# Nanobody substitutions against a bacterial DUF2958 domain-containing protein

The target was a DUF2958 domain-containing protein from bacteria.

Target sequence: MELLPKDLEEKIPKLYETQNIPSNDKIVYVKYFTPDTNRTWYGVEYSKEDKLFFGYVKGLYPEWGYFSLIELSEIKSPLGLTVERDIHFKPTKFKDIKELNE

Starting nanobody, numbered sequentially along the chain: QLQLQESGPGLVKPSETLSLTCTVSGGSVSTRNISWGWIRQPPGKGLEWIGDIVNLRRTNYNPSLENRVTISVDTSKNQFSLKLSSVTAADTAVYYCARRDIRKALLGEYPVRGQGTLVTVSS

Predicted starting complex, target first:
């Protein structure tokens, strides 16, 4: 599966473009997950040059930070599954993402 | 070699500000593409990410703590610091400072961190 289609790539803000927007008001554009785990990546900003997201990651512990598109494409889950993009996910404010509010 | 050492008071009174400093040796806090972060572990609980600073400019905070947390860097002392205001007993934890390369490590992994320092919030 294509993790970042070009039309979606063009919609995502560049790195630092949302730095003055509070975390709860940032728009999440993409959601990635491994099908057999709770690991989830929420992309808010993207650098085409570095292939690097800024966003929120729910994994060992939840945190804001950076994750690489290349590294996402290389992840193998405990069952040997790869990262998938949630094709039904629509751009959503961070505070409105239901699974993060409990 | 690169080492991180936490320092600061082990006892803080409720409603006051918890203040910790991480001293970096064997490397520079100014190194590009490095996350300088703080994590903590409350007694009997898992690790909780507090926040970081990247490239001396972008701070990122756990949303549950965002209103009370400040992370800053002092390049002249090669240190970075955590301030957590208005503490309660829930803020009692072992606090770790930590380092990772944002290009090579996925989030949730801090391969380099200090030995940790216990901070107790108590009257």
């Amino acid at each position: 599966m294509e993790l970042l289609p070009k039309d979606l790539e063009e919609k995502i803000p560049k790195l630092y473009e949302t730095q003055n927007i509070p975390s709860n008001d940032k728009i999440v554009y993409v959601k990635y997950f491994t099908p057999d785990t709770n690991r989830t990546w929420y992309g808010v900003e993207y650098s085409k040059e570095d292939k690097l997201f800024f966003g929120y990651v729910k994994g060992l512990y939840p945190e804001w930070g950076y994750f690489s598109l290349i590294e996402l494409s290389e992840i193998k889950s405990p069952l040997g599954l790869t990262v998938e993009r949630d094709i039904h996910f629509k751009p959503t404010k961070f505070k409105d993402i239901k699974e993060l509010n409990e | 070699q690169l080492q991180l050492q936490e320092s600061g008071p082990g006892l803080v009174k409720p409603s006051e500000t918890l203040s910790l400093t991480c001293t970096v040796s064997g490397g520079s806090v100014s190194t590009r593409n490095i996350s300088w972060g703080w994590i903590r572990q409350p007694p009997g609980k898992g690790l909780e990410w507090i926040g970081d600073i990247v490239n001396l400019r972008r701070t990122n905070y756990n949303p549950s703590l965002e209103n009370r947390v400040t992370i800053s860097v002092d390049t002249s002392k090669n240190q970075f610091s955590l301030k957590l205001s208005s503490v309660t007993a829930a803020d009692t934890a072992v606090y770790y400072c930590a380092r990772r390369d944002i290009r090579k490590a996925l989030l949730g992994e801090y391969p380099v961190r200090g030995q940790g320092t216990l901070v107790t919030v108590s009257s």

All structures and binding outcomes described here were computed, and none was measured.

## Trial 1: R100K+L107P

With R100K+L107P made, the binder was predicted to grip the target about as tightly as the starting design, which remained the incumbent. In the binder's CDR3, Lys100 kept the salt bridge that arginine had formed with target Glu63. Pro107 lay against target Val57, Glu63, Gly65 and Tyr66, just as leucine had. Preserving a positive charge at one site and a nonpolar surface at the other was apparently enough in this background.

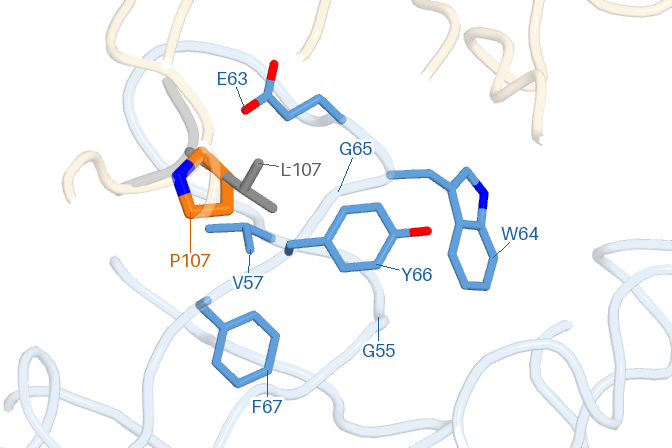
L107P beside target Val57, Glu63, Gly65 and Tyr66, with the old side chain in gray, the new one in orange and target residues in blue. Dashes in these pictures mark polar contacts in a single prediction; the text counts only contacts that most of the models share.

## Trial 2: R58L+L107F

Were R58L+L107F adopted, the target was expected to be held more weakly, and the pair was dropped. Binder Arg58, in CDR2, had formed a salt bridge with target Glu45 and rested against Tyr16, Gln19 and Phe54. The variant could not be placed reliably, so its contacts were unknown. Leucine cannot supply that salt bridge, and phenylalanine may have been too bulky at binder position 107, but the trial did not separate these explanations.

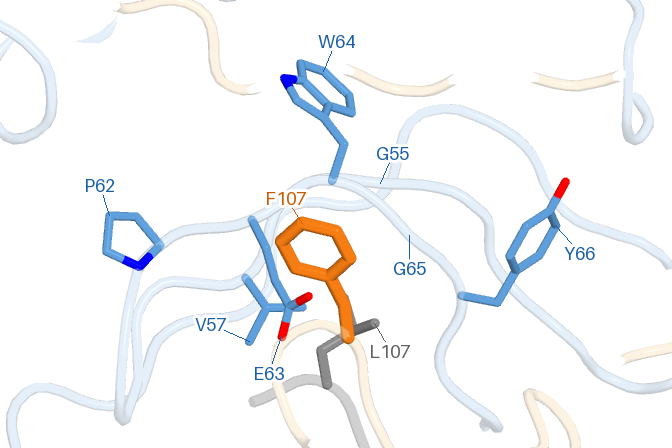
L107F near target Val57, Glu63 and Tyr66, with the variant laid onto the earlier design's pose.

## Trial 3: G108Y

Here G108Y kept predicted binding steady, and the incumbent stood. The backbone of binder Gly108, in CDR3, had made a hydrogen bond to target Glu63. Tyrosine lost that bond and found no lasting partner, while binder Leu106 gained contact with target Phe67. The loss and gain may have offset each other, with the added ring contributing little itself.

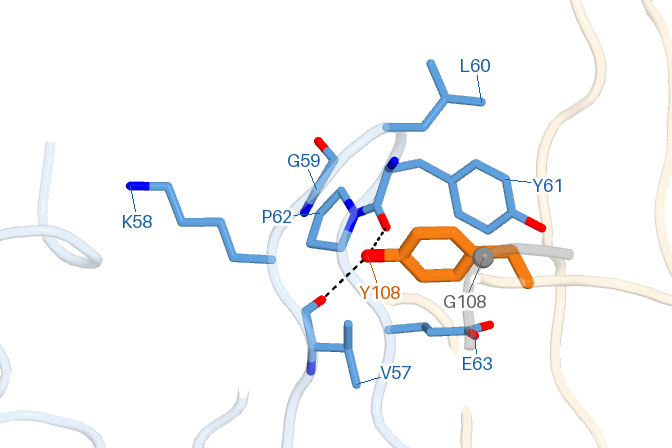
G108Y with the target stretch from Val57 to Glu63.

## Trial 4: N60D+I102F

Once N60D+I102F was introduced, the modelled interaction weakened, and neither substitution was kept. Binder Asn60 in CDR2 had lain against target Phe54, and binder Ile102 in CDR3 against target Tyr66. No dependable arrangement emerged for the variant. A charged aspartate beside an aromatic face could be costly to strip of water, though this trial alone could not exclude an effect of the larger ring at position 102.

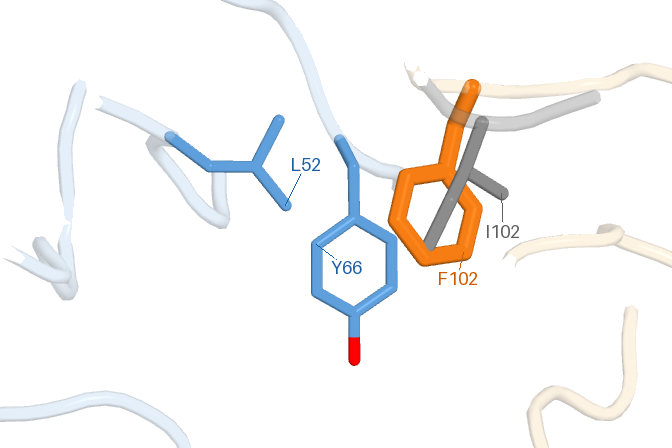
I102F beside target Leu52 and Tyr66.

## Trial 5: V54E

With V54E made, the binder was predicted to grip the target more tightly, and this variant became the incumbent. Valine at this CDR2 position had offered only nonpolar contact with target Tyr66. Glutamate lay against both Tyr16 and Tyr66 of the target and hydrogen-bonded to each. A carboxylate is a good acceptor for tyrosine hydroxyls, which probably explained the gain.

Nearby, binder Arg58 acquired a hydrogen bond to target Tyr66 and lost contact with Gln19. Binder Asp52 also came close to the like charge of target Glu63, but any repulsion was evidently outweighed.

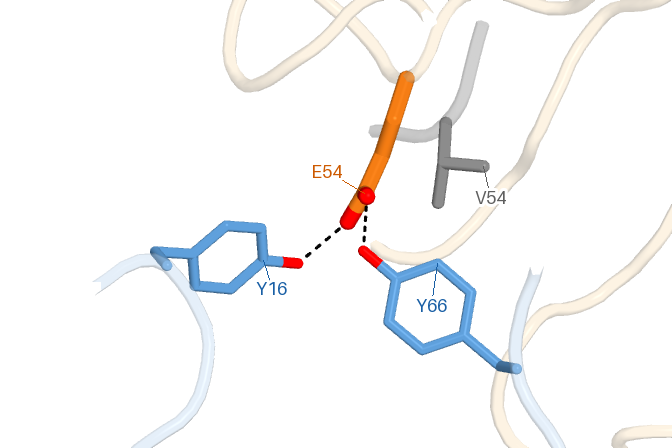
V54E with target Tyr16 and Tyr66.

## Trial 6: E54M

Were E54M adopted, the target was expected to be held more weakly, so binder Glu54 stayed. Methionine has similar reach and flexibility, but its sulfur is a poor replacement for the carboxylate that had bonded to target Tyr16 and Tyr66. The variant's position on the target was uncertain. The result suggested that length alone did not account for glutamate's advantage.

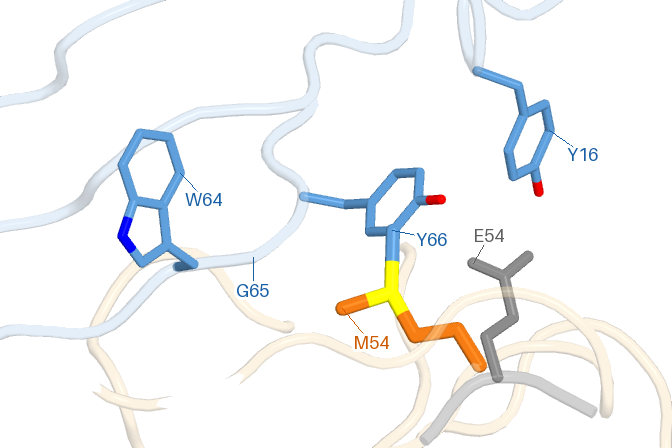
E54M near target Tyr16, Trp64, Gly65 and Tyr66.

## Trial 7: E54I

Here E54I lowered predicted binding sharply and was discarded. An isoleucine side chain cannot make the hydrogen bonds that binder Glu54 had formed with target Tyr16 and Tyr66, and no trustworthy complex was obtained. Those bonds were probably only part of the explanation, since the original valine also lacked them yet had a defined place against target Tyr66. Extra nonpolar bulk may have fitted poorly here.

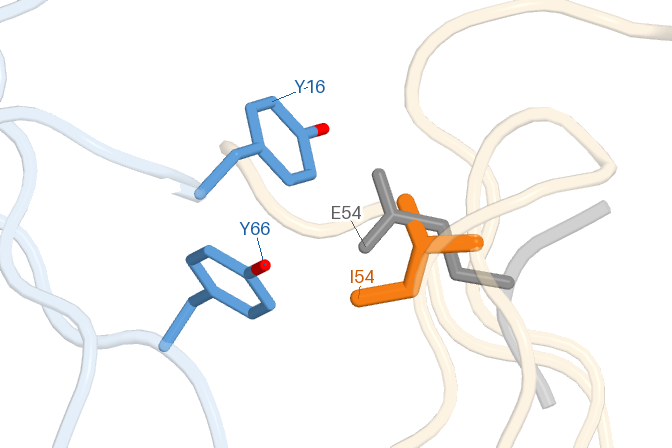
E54I beside target Tyr16 and Tyr66.

## Trial 8: I102F

Once I102F was introduced alone, the computed interaction persisted essentially unaltered, and the incumbent kept isoleucine. Phenylalanine rested on target Tyr66 as its predecessor had, and binder Arg103 picked up a contact with target Leu52 without evident benefit. This tolerance pointed to N60D as the likelier liability in trial 4, although the binder had since gained Glu54, making the comparison indirect.

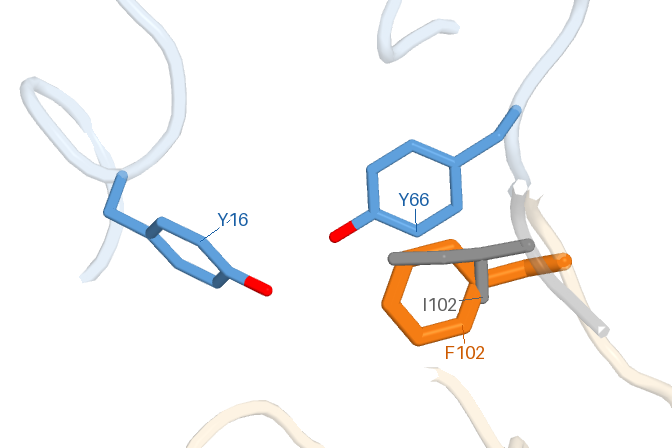
I102F with target Tyr16 and Tyr66.

## Trial 9: R57W+R58K

With R57W+R58K made, the binder was predicted to grip the target far more loosely than the incumbent, which kept both arginines. Binder Arg57 had leaned on target Tyr16. Binder Arg58 had contacted target Tyr16 and Phe54, paired with Glu45 and hydrogen-bonded to Tyr66. The variant had no reliable placement. Lysine retains the charge but lacks the flat guanidinium group suited to combining those roles, and tryptophan may have crowded the loop; either could have caused the loss.

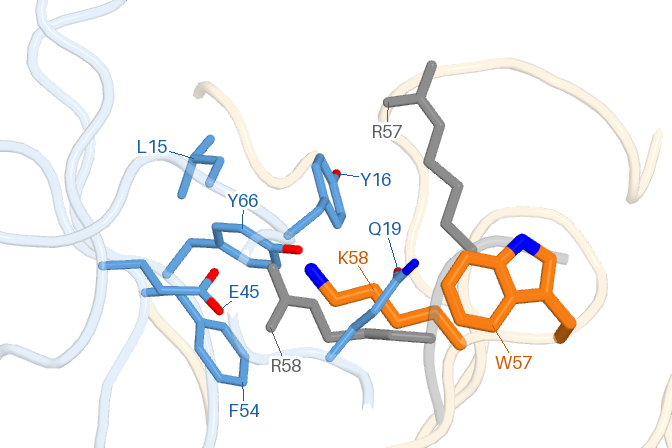
R57W+R58K near target Tyr16, Glu45, Phe54 and Tyr66, with the variant superimposed on the earlier design's pose.

## Trial 10: E54V+R100K

Were E54V+R100K adopted, the target was expected to be held more weakly, and the incumbent was retained. Binder Val54 still touched target Tyr66, but glutamate's hydrogen bonds were gone, as was the bond from binder Arg58 to that tyrosine. Binder Lys100 only grazed target Glu63, where arginine had made a salt bridge. Undoing V54E probably contributed, and lysine seemed a less dependable partner for the target's acid than trial 1 had suggested.

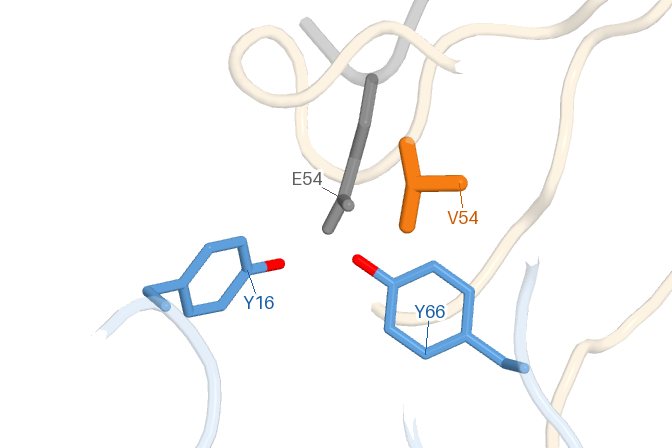
E54V beside target Tyr16 and Tyr66.

## Trial 11: A105S

Here A105S raised predicted binding and joined V54E in the incumbent. Binder Ala105, in CDR3, had brushed target Tyr66 and Glu71, and serine made only marginal contact with Glu71. A small hydroxyl could suit the neighbourhood of an acidic side chain, but no new hydrogen bond appeared at this stage, and the contacts did not explain the improvement.

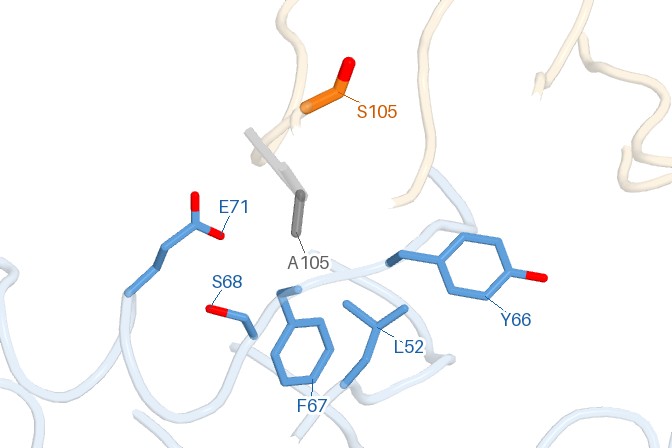
A105S near target Tyr66, Phe67, Ser68 and Glu71.

## Trial 12: S105R+L107G

Once S105R+L107G was introduced, the modelled interaction stayed about the same, and the pair was not carried forward. Binder Arg105 lay against target Tyr66, replacing serine's faint contact with Glu71. Binder Leu107 had by now been touching target Val57 and Phe67, and glycine gave up both. A gain at one position may have balanced a loss at the other, or neither may have mattered much in this arrangement of the loop.

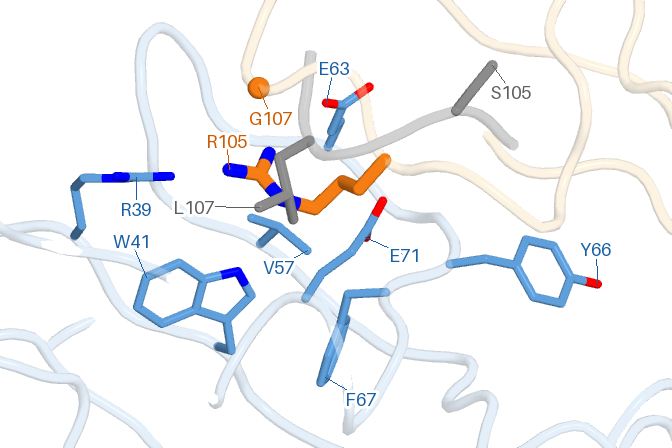
S105R+L107G with target Val57, Tyr66, Phe67 and Glu71.

## Trial 13: R57K+R58Q

With R57K+R58Q made, the binder was predicted to grip the target much more loosely, and the incumbent stood. The contacts of the binder's arginines with target Tyr16 and Phe54 could not be followed into the variant, whose docking was uncertain. Neutral glutamine would avoid the like charge of nearby target Lys26, but could not form a salt bridge with Glu45. Every variant lacking binder Arg58 had now fared worse, which implicated that residue, although it was never changed alone.

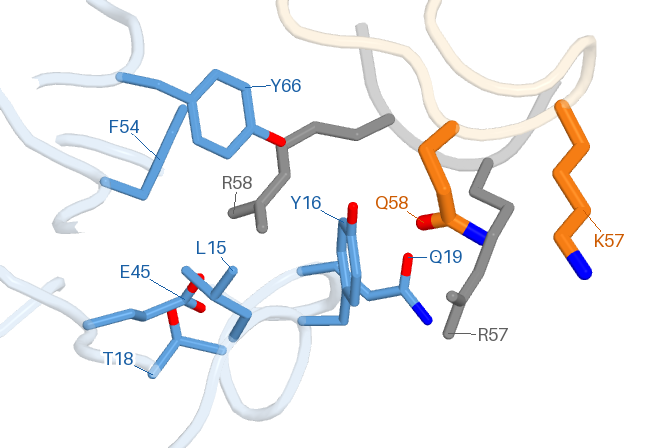
R57K+R58Q beside target Tyr16, Gln19, Glu45 and Phe54.

## Trial 14: E54V+R100H

Were E54V+R100H adopted, the target was expected to be held far more weakly, so the pair was rejected. Binder Val54 only skimmed target Tyr16 and Tyr66. Binder His100, shorter than arginine and mostly uncharged at neutral pH, lost the salt bridge to target Glu63.

The binder also shifted, separating its Asn60 from target Trp64 and its Pro63 from target Tyr56. A new hydrogen bond from the backbone of binder Ser105 to target Glu71 did not make up the difference. Removing polar anchors from both CDR2 and CDR3 plausibly unsettled the wider interface.

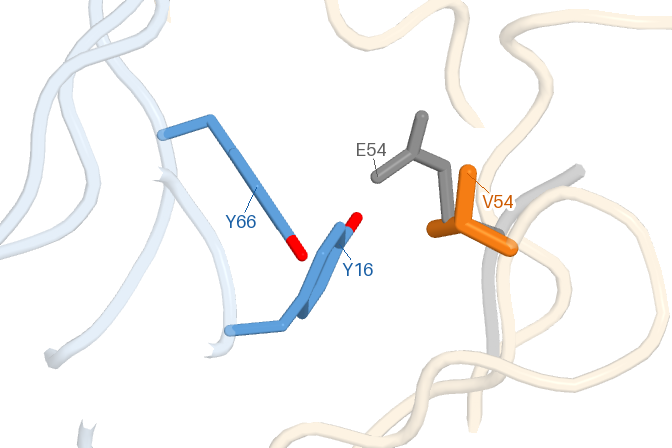
E54V with target Tyr16 and Tyr66, with the old binder laid onto the new pose.

## Trial 15: E54V+R100K

Here E54V+R100K, now made in the binder carrying Ser105, lowered predicted binding greatly and was not kept. As in trial 10, binder Val54 contacted target Tyr66 without glutamate's hydrogen bonds, and binder Lys100 scarcely reached target Glu63. Framework residue Pro63 of the binder also lost contact with target Tyr56. The steeper fall might have reflected that additional loss or the comparison with an improved incumbent.

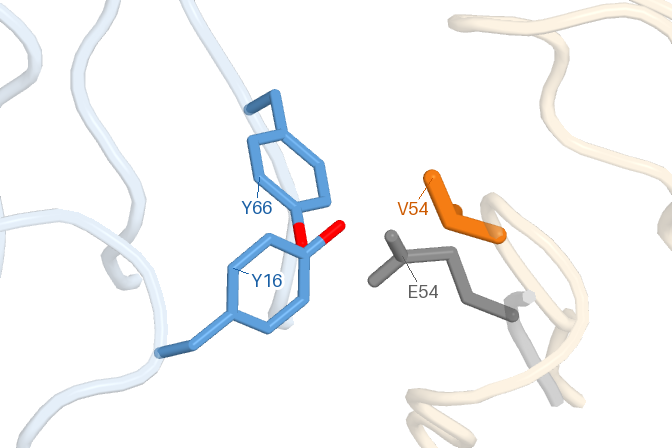
E54V near target Tyr16 and Tyr66.

## Trial 16: R32G+Y110I

Once R32G+Y110I was introduced, the computed interaction strengthened, and both substitutions entered the incumbent. Binder Tyr110, in CDR3, had made only glancing contact with target Tyr61 and Glu63, whereas isoleucine settled against target Leu60, a natural pairing of aliphatic side chains. Binder position 32, in CDR1, had no persistent partner on the target before or after. The new nonpolar contact was the visible explanation, but glycine could also have helped indirectly by changing the shape of CDR1.

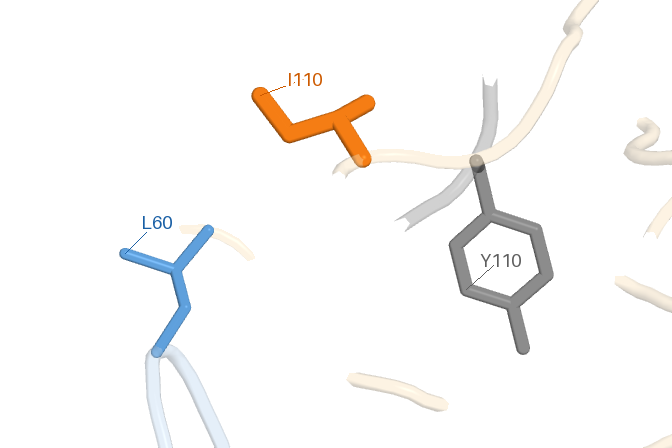
Y110I beside target Leu60, with the old binder superimposed on the new pose.

## Trial 17: R57E+L107T

With R57E+L107T made, the binder was predicted to grip the target more loosely than the incumbent, and both substitutions were dropped. Binder Glu57 lost arginine's contact with target Tyr16 and only just reached Gln19. Binder Thr107 kept leucine's contact with target Val57, added Glu63 and Gly65, and hydrogen-bonded to the backbone of Tyr66. Binder Arg58 also regained a hydrogen bond to target Tyr66.

The decline despite these additions suggested that leaving target Tyr16, or reversing the charge at binder position 57, was costly. A penalty from threonine could not be ruled out.

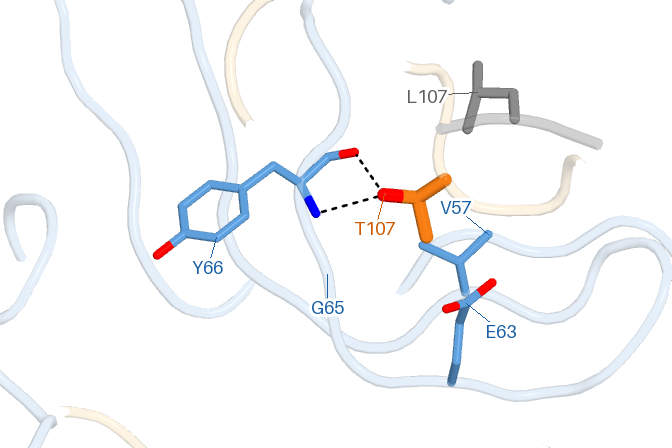
L107T with target Val57, Glu63, Gly65 and Tyr66, with the old binder laid onto the new pose.

## Trial 18: S35A+N55Y

Were S35A+N55Y adopted, the target was expected to be held more tightly, and this variant became the incumbent. Neither new binder residue, Ala35 in CDR1 or Tyr55 in CDR2, engaged the target consistently, and the hydrogen bond from binder Asn55 to target Tyr16 disappeared.

The gains lay elsewhere: binder Arg57, Arg58 and Arg100 formed hydrogen bonds to target Tyr16, Tyr66 and Tyr61, respectively. The substitutions may have adjusted the loops so that the existing arginines were better placed, but neither could be credited individually.

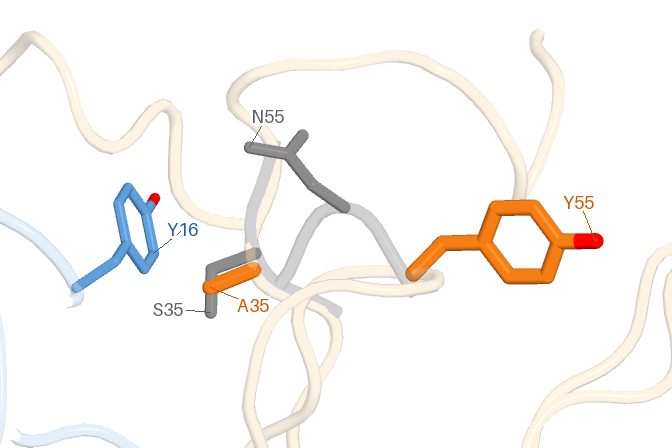
S35A+N55Y with target Tyr16.

## Trial 19: S105M

Here S105M lowered predicted binding, and serine was retained. In this incumbent, binder Ser105 was much more engaged than when first introduced. It lay against target Phe67 and Glu71, hydrogen-bonded to the backbone of Ser68, and bonded to Glu71 through both its side chain and its backbone. Methionine kept only the packing and the backbone bond with target Glu71. Loss of the hydroxyl was the likely cause; the tolerance of arginine in trial 12 had come alongside L107G, before this network formed.

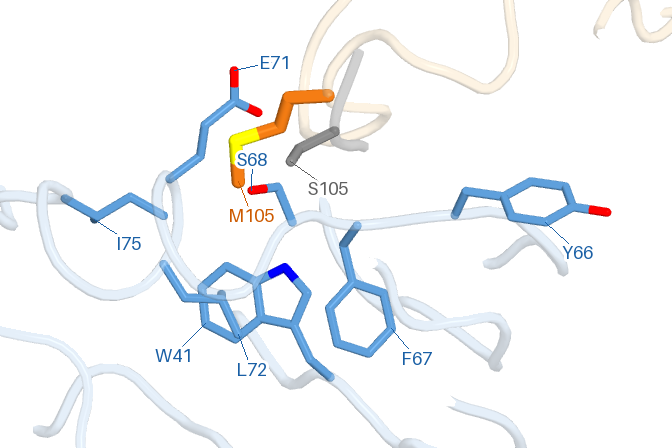
S105M near target Phe67, Ser68, Glu71 and Ile75.

## The resulting design: R32G+S35A+V54E+N55Y+A105S+Y110I

The best design overall was the incumbent from trial 18. It was predicted to bind far better than the starting nanobody, and its interface was modelled with confidence.

Final sequence: QLQLQESGPGLVKPSETLSLTCTVSGGSVSTGNIAWGWIRQPPGKGLEWIGDIEYLRRTNYNPSLENRVTISVDTSKNQFSLKLSSVTAADTAVYYCARRDIRKSLLGEIPVRGQGTLVTVSS

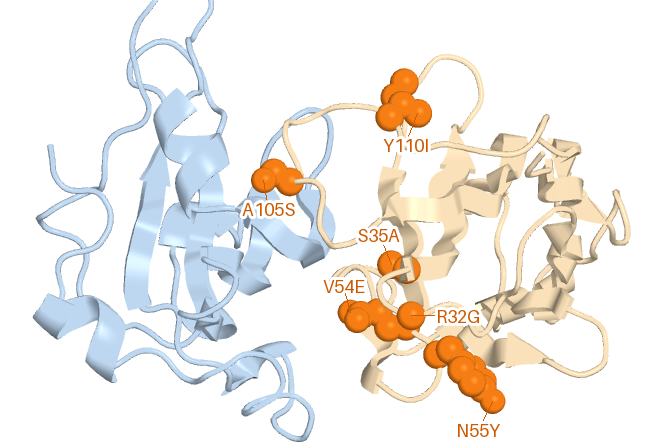
The whole final complex, with the target in pale blue, the binder in pale orange and side chains that differ from the start as orange spheres.

## What the predictions favored for this target

The predictions favored polar partners for the target's tyrosines and positive partners for its Glu45 and Glu63. The clearest case was binder Glu54, whose carboxylate bonded to target Tyr16 and Tyr66 and which outperformed valine, methionine and isoleucine. Arginine was favored at binder position 57 against target Tyr16, at 58 against Glu45, Phe54 and Tyr66, and at 100 against Glu63 and Tyr61. The evidence for those arginines came from paired substitutions, and lysine at position 100 was tolerated once.

In CDR3, the predictions favored a small hydroxyl at binder position 105, facing target Ser68 and Glu71. An aliphatic residue at binder position 110, facing target Leu60, was favored in combination with R32G. Binder positions 102, 107 and 108 accepted some changes without benefit, and the loop's contacts moved as the design changed. In the final model, binder Leu106 covered target Val57, Glu63 and Gly65 and made backbone hydrogen bonds to Trp41 and Tyr66, while binder Leu107 had moved to target Arg39 and Ile75.

The binder's framework supplied nonpolar surface that no trial varied: Leu47 met target Tyr61, Trp49 met target Tyr61, Glu63 and Trp64, and Pro63 met target Tyr56 and Phe94. Neutral binder Asn60 lay against target Phe54 and Trp64, where an acid was probably unwelcome. Above all, the predictions argued against a nonpolar side chain at binder position 54, against replacing Arg57 and Arg58 together, and against exchanging a hydrogen-bonded Ser105 for nonpolar bulk.